The binder covers a largely helical surface of the S subunit of a type I restriction endonuclease from Pseudomonadota. Nonpolar side chains line the middle of this surface, several glutamates lie along its rim, and loops and strands extend it on one side.

Target sequence: MSKIEELVAKLCPNGVNFTRVGDIASVGTGSKDRKDAVLDGAYPFYVRSKEVLRINSYEFDEEAIVIPGEGGIGEIFHFVSGKYALHQRAYRISFKHKQLDSKFAYYCFSVSFKKFILSKAVSATVTSIRKPMITDFYIPVPPLKVQREIVKVLDTFIHLEIELQAELEARRRQYQYYRDALLSFDESTAQASKQASKQASKQASKYMVGDRR

Starting 66-residue minibinder: SKEEKSDALFEEYKKEAKRAAKRAAAEGDSIEDIEEALLKKKKMNADAFTAYIFLFILEFVRILRR

Modelled complex:
């Protein structure tokens, strides 16, 4: 039996309420445009993409969830902490409820928000988000100890997956190194016999090399 | 290896989700009833919430692995 099941049985004998985000969070947009970004700026600048830019002024100093208002709907979620600036078409959701862990809320959005907005959509696709789509979302508010145990479990999976990706990338780089060495040797011996494929060595270097951060 | 640890942990939570869903169903809380309760009452009993959270964890891992 997991610790989550144990804690829920002990701390939630009367069940768990789901609470409307609009009742426990401040939801709004920023005021900056992508052109306001500054290379090597002092503060993070969140826009409508996964990329985090830099800027020399900040608008907020808080923990929040940042999502695009256009593009990447239901696919992009940032957890932010501290001083930051925000694009005029991106939303911040900052919780004002002492019984809610902001990281737990971030995971609730990450897992469940896309399904919610699609279930409420008039059309089969959602290309932009209006504020009510955020404020009408419901998240569970179990006791903080339960929230923290759930966060711990999810953080464990993130940690394992990041290390796995790093291990696979290291293996891929090692494979590419030996492949390139073998192809260079093979090219030397092939050149001695025939004028076959003039670009074979360059074509052989097409094995996928990804940068996974 | 990290892959073995991640897969073992995921399979553990899969087993926990099945047990929790069975327990909720035995008390009249099928998976469909859990979703309906969320839509209507905005509250889940302890067994329903346990099932919900294990399914939530599984979905999180699937998203993470995409």
């Amino acid at each position: 039996m997991s610790k989550i099941e144990e804690l829920v049985a002990k701390l939630c004998p009367n069940g768990v309420n789901f609470t409307r985000v609009g009742d426990i969070a401040s939801v709004g947009t920023g005021s900056k445009d992508r052109k306001d970004a500054v290379l090597d700026g002092a503060y993070p600048f969140y826009v409508r993409s996964k990329e985090v830019l830099r800027i020399n002024s900040y608008e907020f100093d808080e923990e929040a969830i940042v999502i695009p208002g256009e593009g990447g709907i239901g696919e992009i979620f940032h957890f932010v902490s501290g001083k930051y600036a925000l694009h005029q078409r991106a939303y911040r959701i900052s919780f004002k409820h002492k019984q809610l862990d902001s990281k737990f809320a971030y995971y609730c959005f990450s897992v469940s928000f896309k399904k919610f907005i699609l279930s409420k959509a008039v059309s089969a696709t959602v290309t932009s988000i209006r504020k009510p789509m955020i404020t009408d979302f419901y998240i569970p508010v179990p006791p903080l100890k339960v929230q923290r145990e759930i966060v711990k479990v999810l953080d464990t999976f993130i940690h394992l997956e990041i290390e796995l990706q790093a291990e696979l990338e290291a293996r891929r780089r090692q494979y590419q190194y030996y492949r390139d060495a073998l192809l260079s040797f093979d090219e030397s011996t092939a050149q001695a016999s025939k004028q076959a494929s003039k670009q074979a060595s360059k074509q052989a270097s097409k094995y996928m090399v990804g940068d996974r951060r | 290896s990290k892959e073995e640890k991640s897969d073992a942990l995921f399979e553990e939570y899969k087993k926990e989700a099945k047990r929790a869903a069975k327990r909720a169903a035995a008390e009249g809380d099928s998976i469909e009833d859990i979703e309906e309760a969320l839509l209507k009452k905005k509250k889940m009993n302890a067994d329903a919430f346990t099932a919900y959270i294990f399914l939530f964890i599984l979905e999180f891992v699937r998203i993470l692995r995409r």

The binder's third helix lays F49, I53, F56, I57 and F60 across the nonpolar middle. Its first helix runs beside target V153 through L164, while its second helix and the following loop sit near target F18. All structures and outcomes here are computed, not measured, and each design is judged at its predicted interface. The starting design serves as the current lead until a variant outranks it.

## Step 1: position 66

With R to K at position 66, the binder is predicted to keep its affinity. This terminal arginine only grazes target E75, and the lysine finds no stable partner, so little changes. The mutation is not kept.

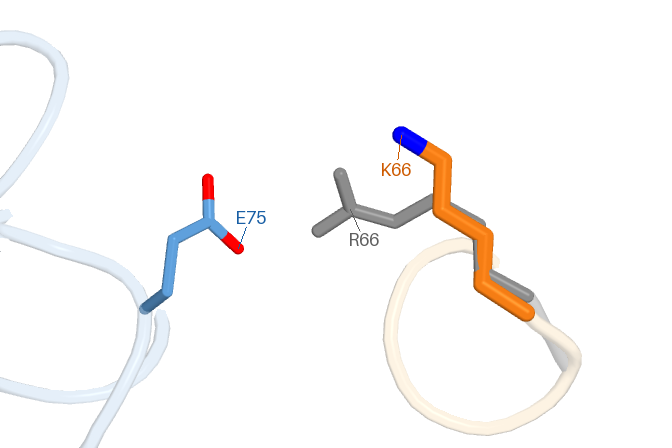
R to K at position 66 near target E75, with the old side chain gray, the new one orange and the target's residues blue. The close-ups each come from a single predicted structure, whose polar contacts are dashed; some don't hold up in repeat predictions, and the text doesn't count them.

## Step 2: position 56

With F to V at position 56, predicted recognition of the target about equals that of the current lead. From the third helix, phenylalanine reaches target Y107, C108 and V111, whereas valine retains only V111. New contacts elsewhere, including a hydrogen bond from binder Y52 to target S112, may compensate. F56 stays.

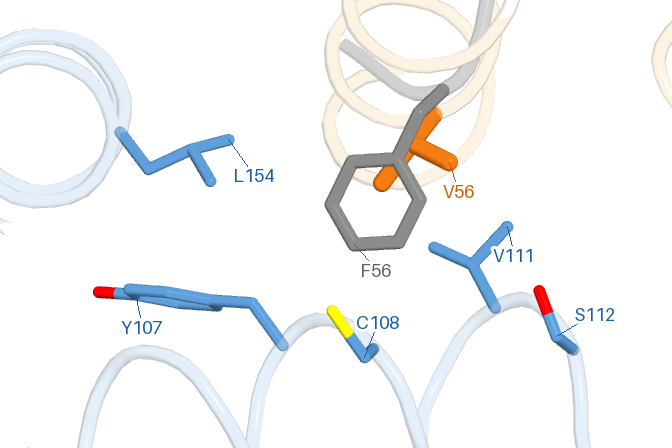
F to V at position 56, with target Y107, C108, V111 and S112.

## Step 3: position 6

The predicted binding outcome for S to I at position 6, against the current lead, is a gain. This first-helix serine touches target L160 and hydrogen-bonds to target E161. Isoleucine gives up that bond but rests against both L160 and L164, and covering two leucines is probably worth more than a hydrogen bond that water could also supply. I6 is carried forward.

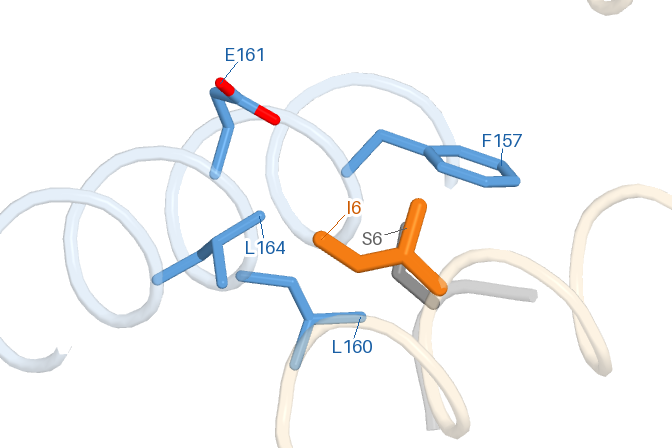
S to I at position 6, with target F157, L160, E161 and L164.

## Step 4: position 38

The variant with L to S at position 38 should, by prediction, bind more tightly than the current lead. Both residues meet target F18 from the second helix, so their own contacts do not explain the gain. Binder K41 replaces K42 against target Y138, suggesting that the neighboring loop settles differently. S38 joins I6 in the current lead.

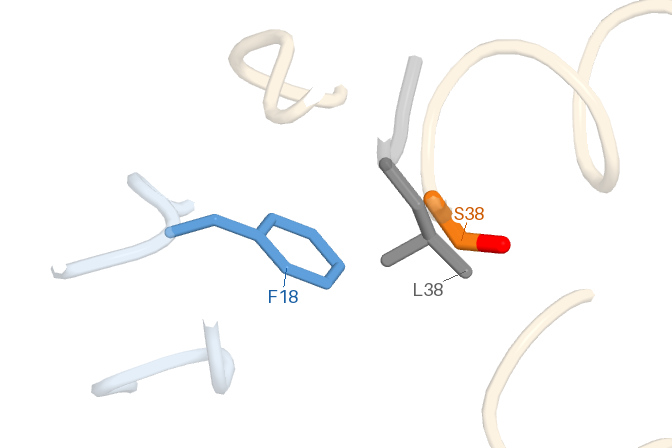
L to S at position 38, beside target F18.

## Step 5: position 2

For K to Y at position 2, the modelled strength of binding persists. Near the start of the first helix, lysine lies against target E163 and L164. Tyrosine keeps both and adds target L160, while binder K43 loses contact with target G15. The ring brings no net benefit, and K2 stays.

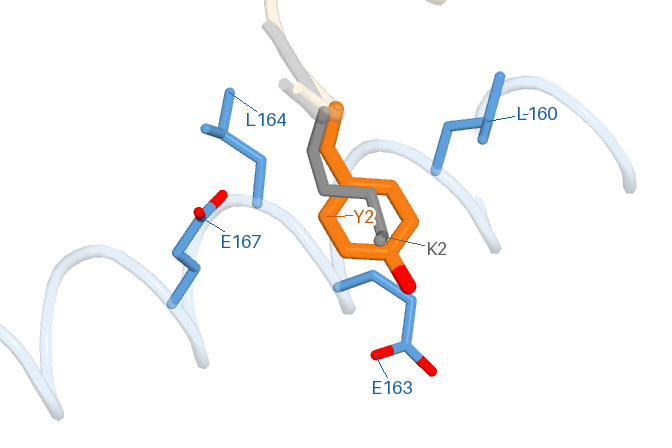
K to Y at position 2, with target L160, E163, L164 and E167.

## Step 6: position 66

Next comes R to H at position 66, and the computed verdict is neutral. In the current lead, the arginine now forms a salt bridge with target E75, while histidine makes no lasting contact. An ion pair at a presumably mobile chain end seems to contribute little. R66 remains.

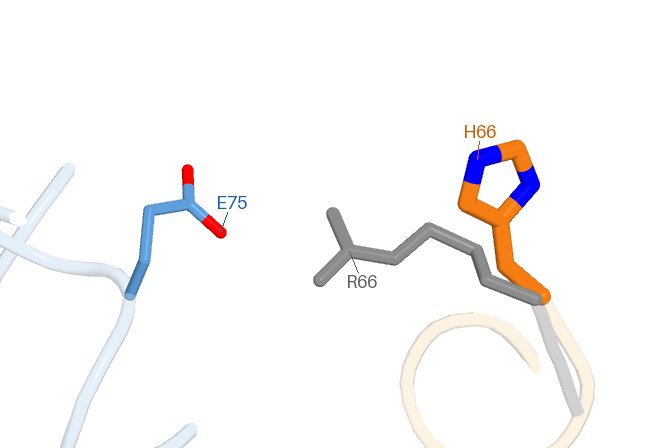
R to H at position 66, near target E75.

## Step 7: position 41

With K to Y at position 41, the binder keeps its predicted affinity. This loop lysine leans on target Y138 but sits near the like charge of target K120. Tyrosine removes the charge, loses the Y138 contact and merely brushes target F18, effects that may cancel. The current lead is unchanged.

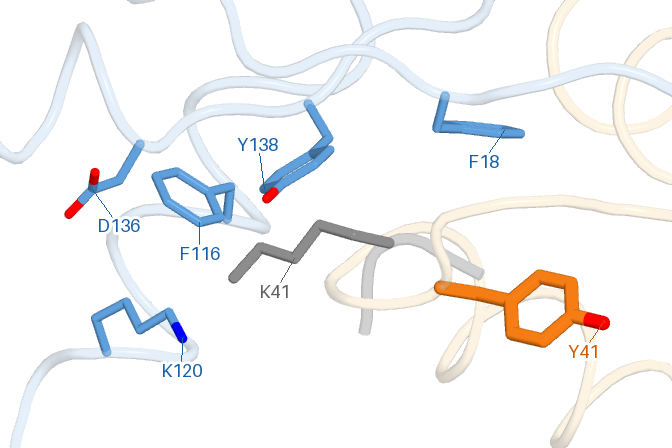
K to Y at position 41, with target F18, K120 and Y138.

## Step 8: positions 38 and 56

With S to L at position 38 and F to Q at position 56, predicted recognition is poorer than in the current lead. The restored leucine does not hold serine's contact with target F18. Glutamine keeps target V111 and hydrogen-bonds to target S112, but leaves Y107 and C108.

Undoing step 4 could account for a loss by itself. A polar amide on this mostly nonpolar patch may add to it, but glutamine is not tested alone. Neither mutation is kept.

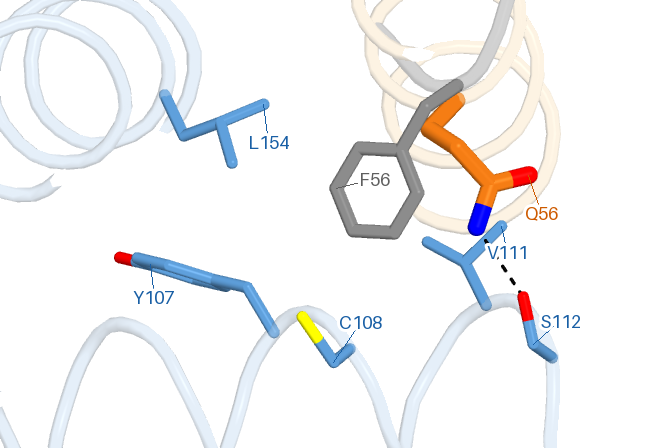
F to Q at position 56, with target Y107, C108, V111 and S112.

## Step 9: position 57

The computed binding outcome for I to Y at position 57, relative to the current lead, is a large loss. Isoleucine fits against target V153 and L154 from the middle of the third helix. Tyrosine also reaches target I150, but binder F54 loses its contact with target S2. The ring may be too bulky to let the helix seat as before. I57 stays.

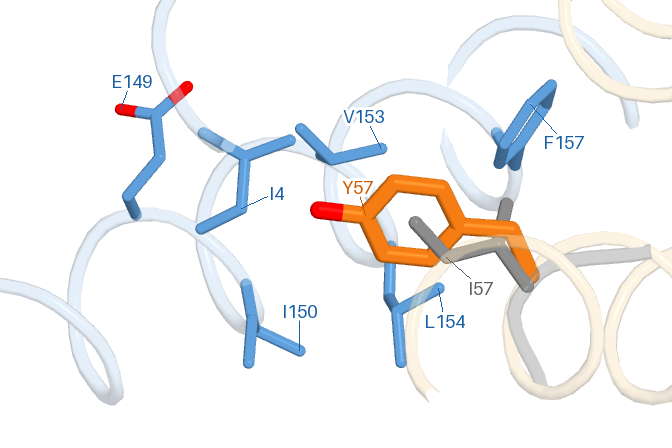
I to Y at position 57, with target I150, V153, L154 and F157.

## Step 10: position 57

The variant with I to W at position 57 is expected to bind far less tightly than the current lead. Tryptophan retains isoleucine's partners, adds target I4 and I150, and hydrogen-bonds to the I150 backbone. Yet binder F54 again parts from target S2. Two large rings with the same result suggest limited room, and show that extra contacts need not mean a better fit. I57 is retained.

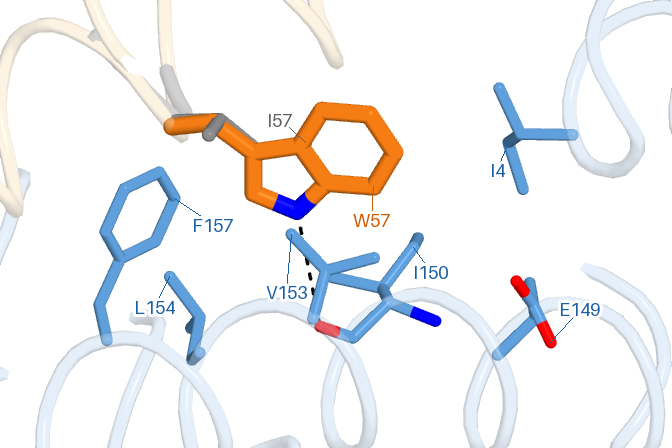
I to W at position 57, with target I4, I150, V153 and L154.

## Step 11: positions 41 and 43

For K to G at position 41 together with K to P at position 43, the predicted strength of binding grows. Binder K41 had touched target Y138 close to target K120. Binder K43 had lain against target G15 and N17 and hydrogen-bonded to the backbone of N14. Now glycine only skims target F18 and Y138, and proline target V16 and N17.

Since direct contact decreases, the gain may come from less charge repulsion or a better loop shape: glycine allows unusual backbone angles, and proline restricts motion. Removing the charge at position 41 was not enough in step 7, and neither mutation here can be credited separately. Both are carried forward with I6 and S38.

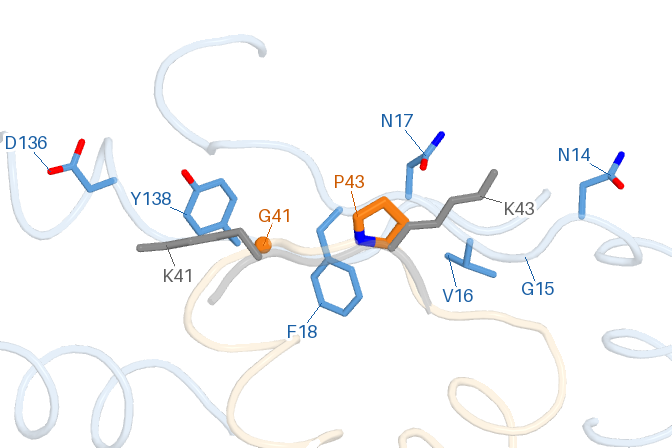
K to G at position 41 and K to P at position 43, with target N14 through F18 and Y138.

## Step 12: position 9

On L to Q at position 9, the computed verdict is neutral. Both side chains rest on target F157 from the first helix, and glutamine's methylene groups may supply enough nonpolar surface to stand in for leucine. L9 stays.

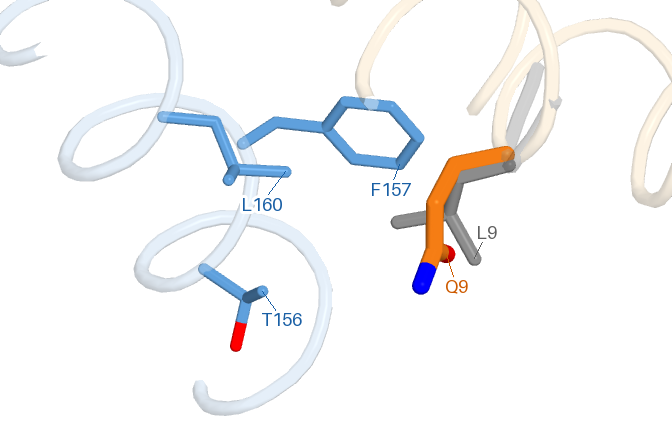
L to Q at position 9, with target T156, F157 and L160.

## Step 13: position 50

The binder with T to V at position 50 holds its modelled affinity. This third-helix threonine touches target E5. Valine, similar in shape but with a methyl for the hydroxyl, also reaches target V8. Binder F54 meanwhile loses E5, perhaps offsetting the addition. T50 remains.

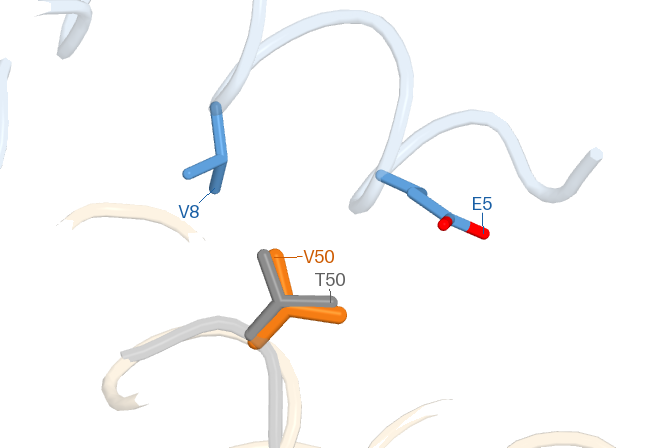
T to V at position 50, with target E5 and V8.

## Step 14: position 42

With K to M at position 42, predicted recognition is on a par with the current lead. In the loop as it now stands, lysine has only glancing contact with target F18, and so does methionine. Neither seems placed to contribute much, and K42 stays.

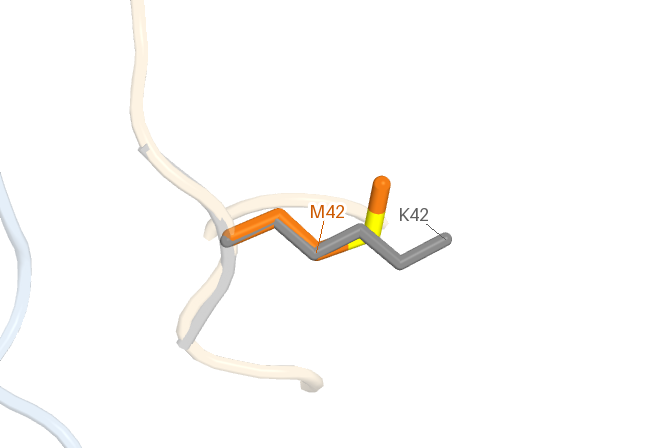
K to M at position 42, with no target residue near enough to be drawn.

## Step 15: position 65

The predicted binding outcome for R to M at position 65, compared with the current lead, is a wash. At the end of the third helix, arginine forms a salt bridge with target E161, whereas methionine simply lies against it. The charge pairing appears dispensable, but the mutation is not adopted.

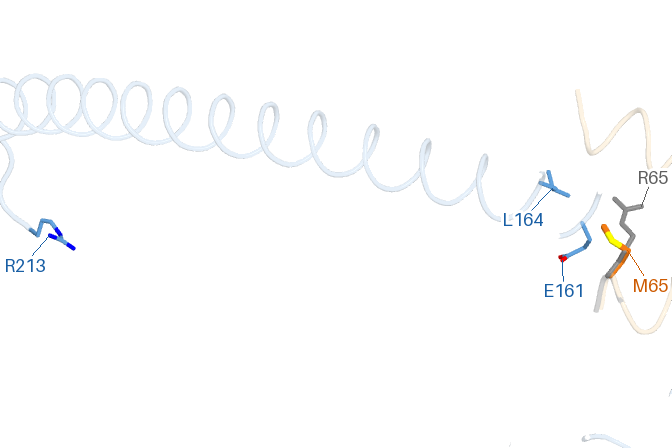
R to M at position 65, with target E161, L164 and R213.

## Step 16: position 66

The variant with R to L at position 66 is expected to bind about as well as the current lead. Leucine forfeits the salt bridge to target E75 and finds no consistent replacement, again suggesting that this bridge matters little. R66 stays.

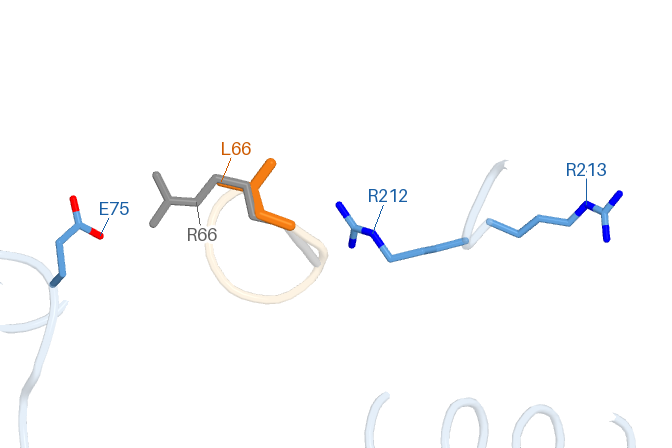
R to L at position 66, with target E75, R212 and R213.

## Step 17: position 66

For R to K at position 66, now made on the updated lead, the computed strength of binding persists. This time lysine preserves the salt bridge with target E75. Keeping the bridge thus fares much like losing it, and the current lead stands.

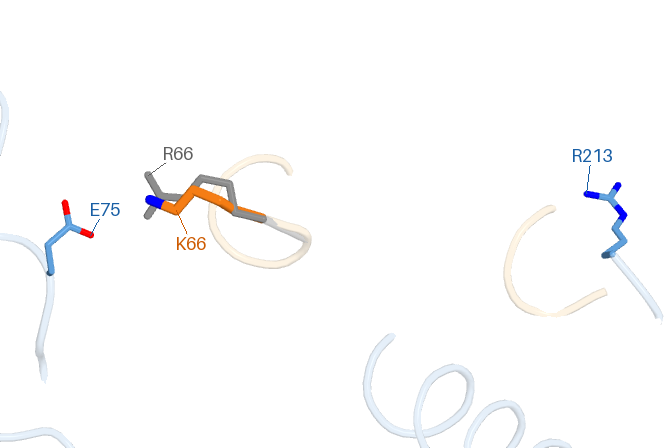
R to K at position 66, with target E75 and R213.

## Step 18: position 2

For K to L at position 2, the predicted verdict is neutral. Leucine meets target E163 and L164 just as lysine does, which suggests that the contact needs some hydrocarbon surface but no positive charge. K2 is retained.

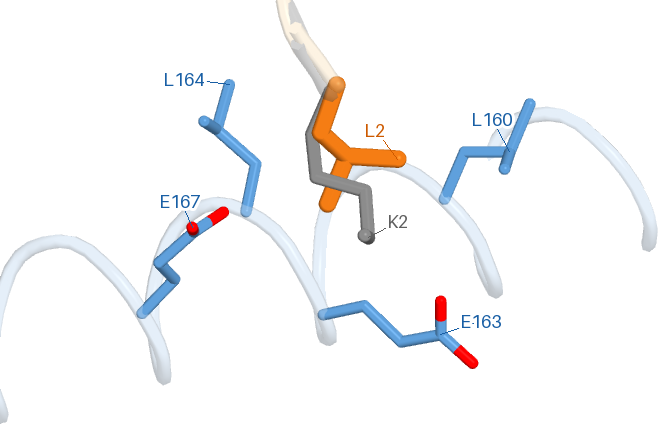
K to L at position 2, with target L160, E163, L164 and E167.

## What the predictions favor

The best design overall is the one from step 11, carrying I6, S38, G41 and P43. It ranks far above the start in predicted binding, and its interface is modelled with confidence.

Final sequence: SKEEKIDALFEEYKKEAKRAAKRAAAEGDSIEDIEEASLKGKPMNADAFTAYIFLFILEFVRILRR

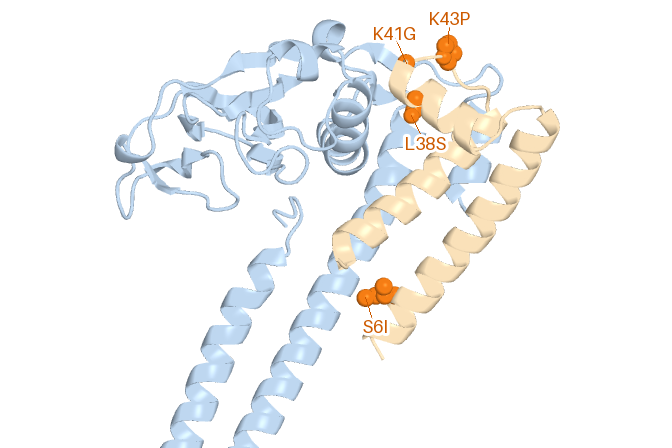
The whole final complex, with the target pale blue, the binder pale orange and the side chains that differ from the start as orange spheres.

The predictions favor a nonpolar helix face across the middle of this site. Binder F49, I53, F56, I57, F60, V61 and L64 form that face, although only positions 56 and 57 among them are varied. Position 57 favors compact isoleucine against target V153 and L154, while position 56 accepts phenylalanine or valine. On the first helix, position 6 favors nonpolar isoleucine over serine beside target L160 and L164.

Near target F18, the preferred binder has serine at 38 and the pairing of glycine at 41 with proline at 43, while its M44 keeps a backbone hydrogen bond to target V16. Binder positions 2, 9, 42, 50, 65 and 66 tolerate the replacements tried, and the salt bridges at the binder's C-terminal end appear optional. The predictions argue against combining leucine at 38 with glutamine at 56 and, most strongly, against a large aromatic side chain at 57.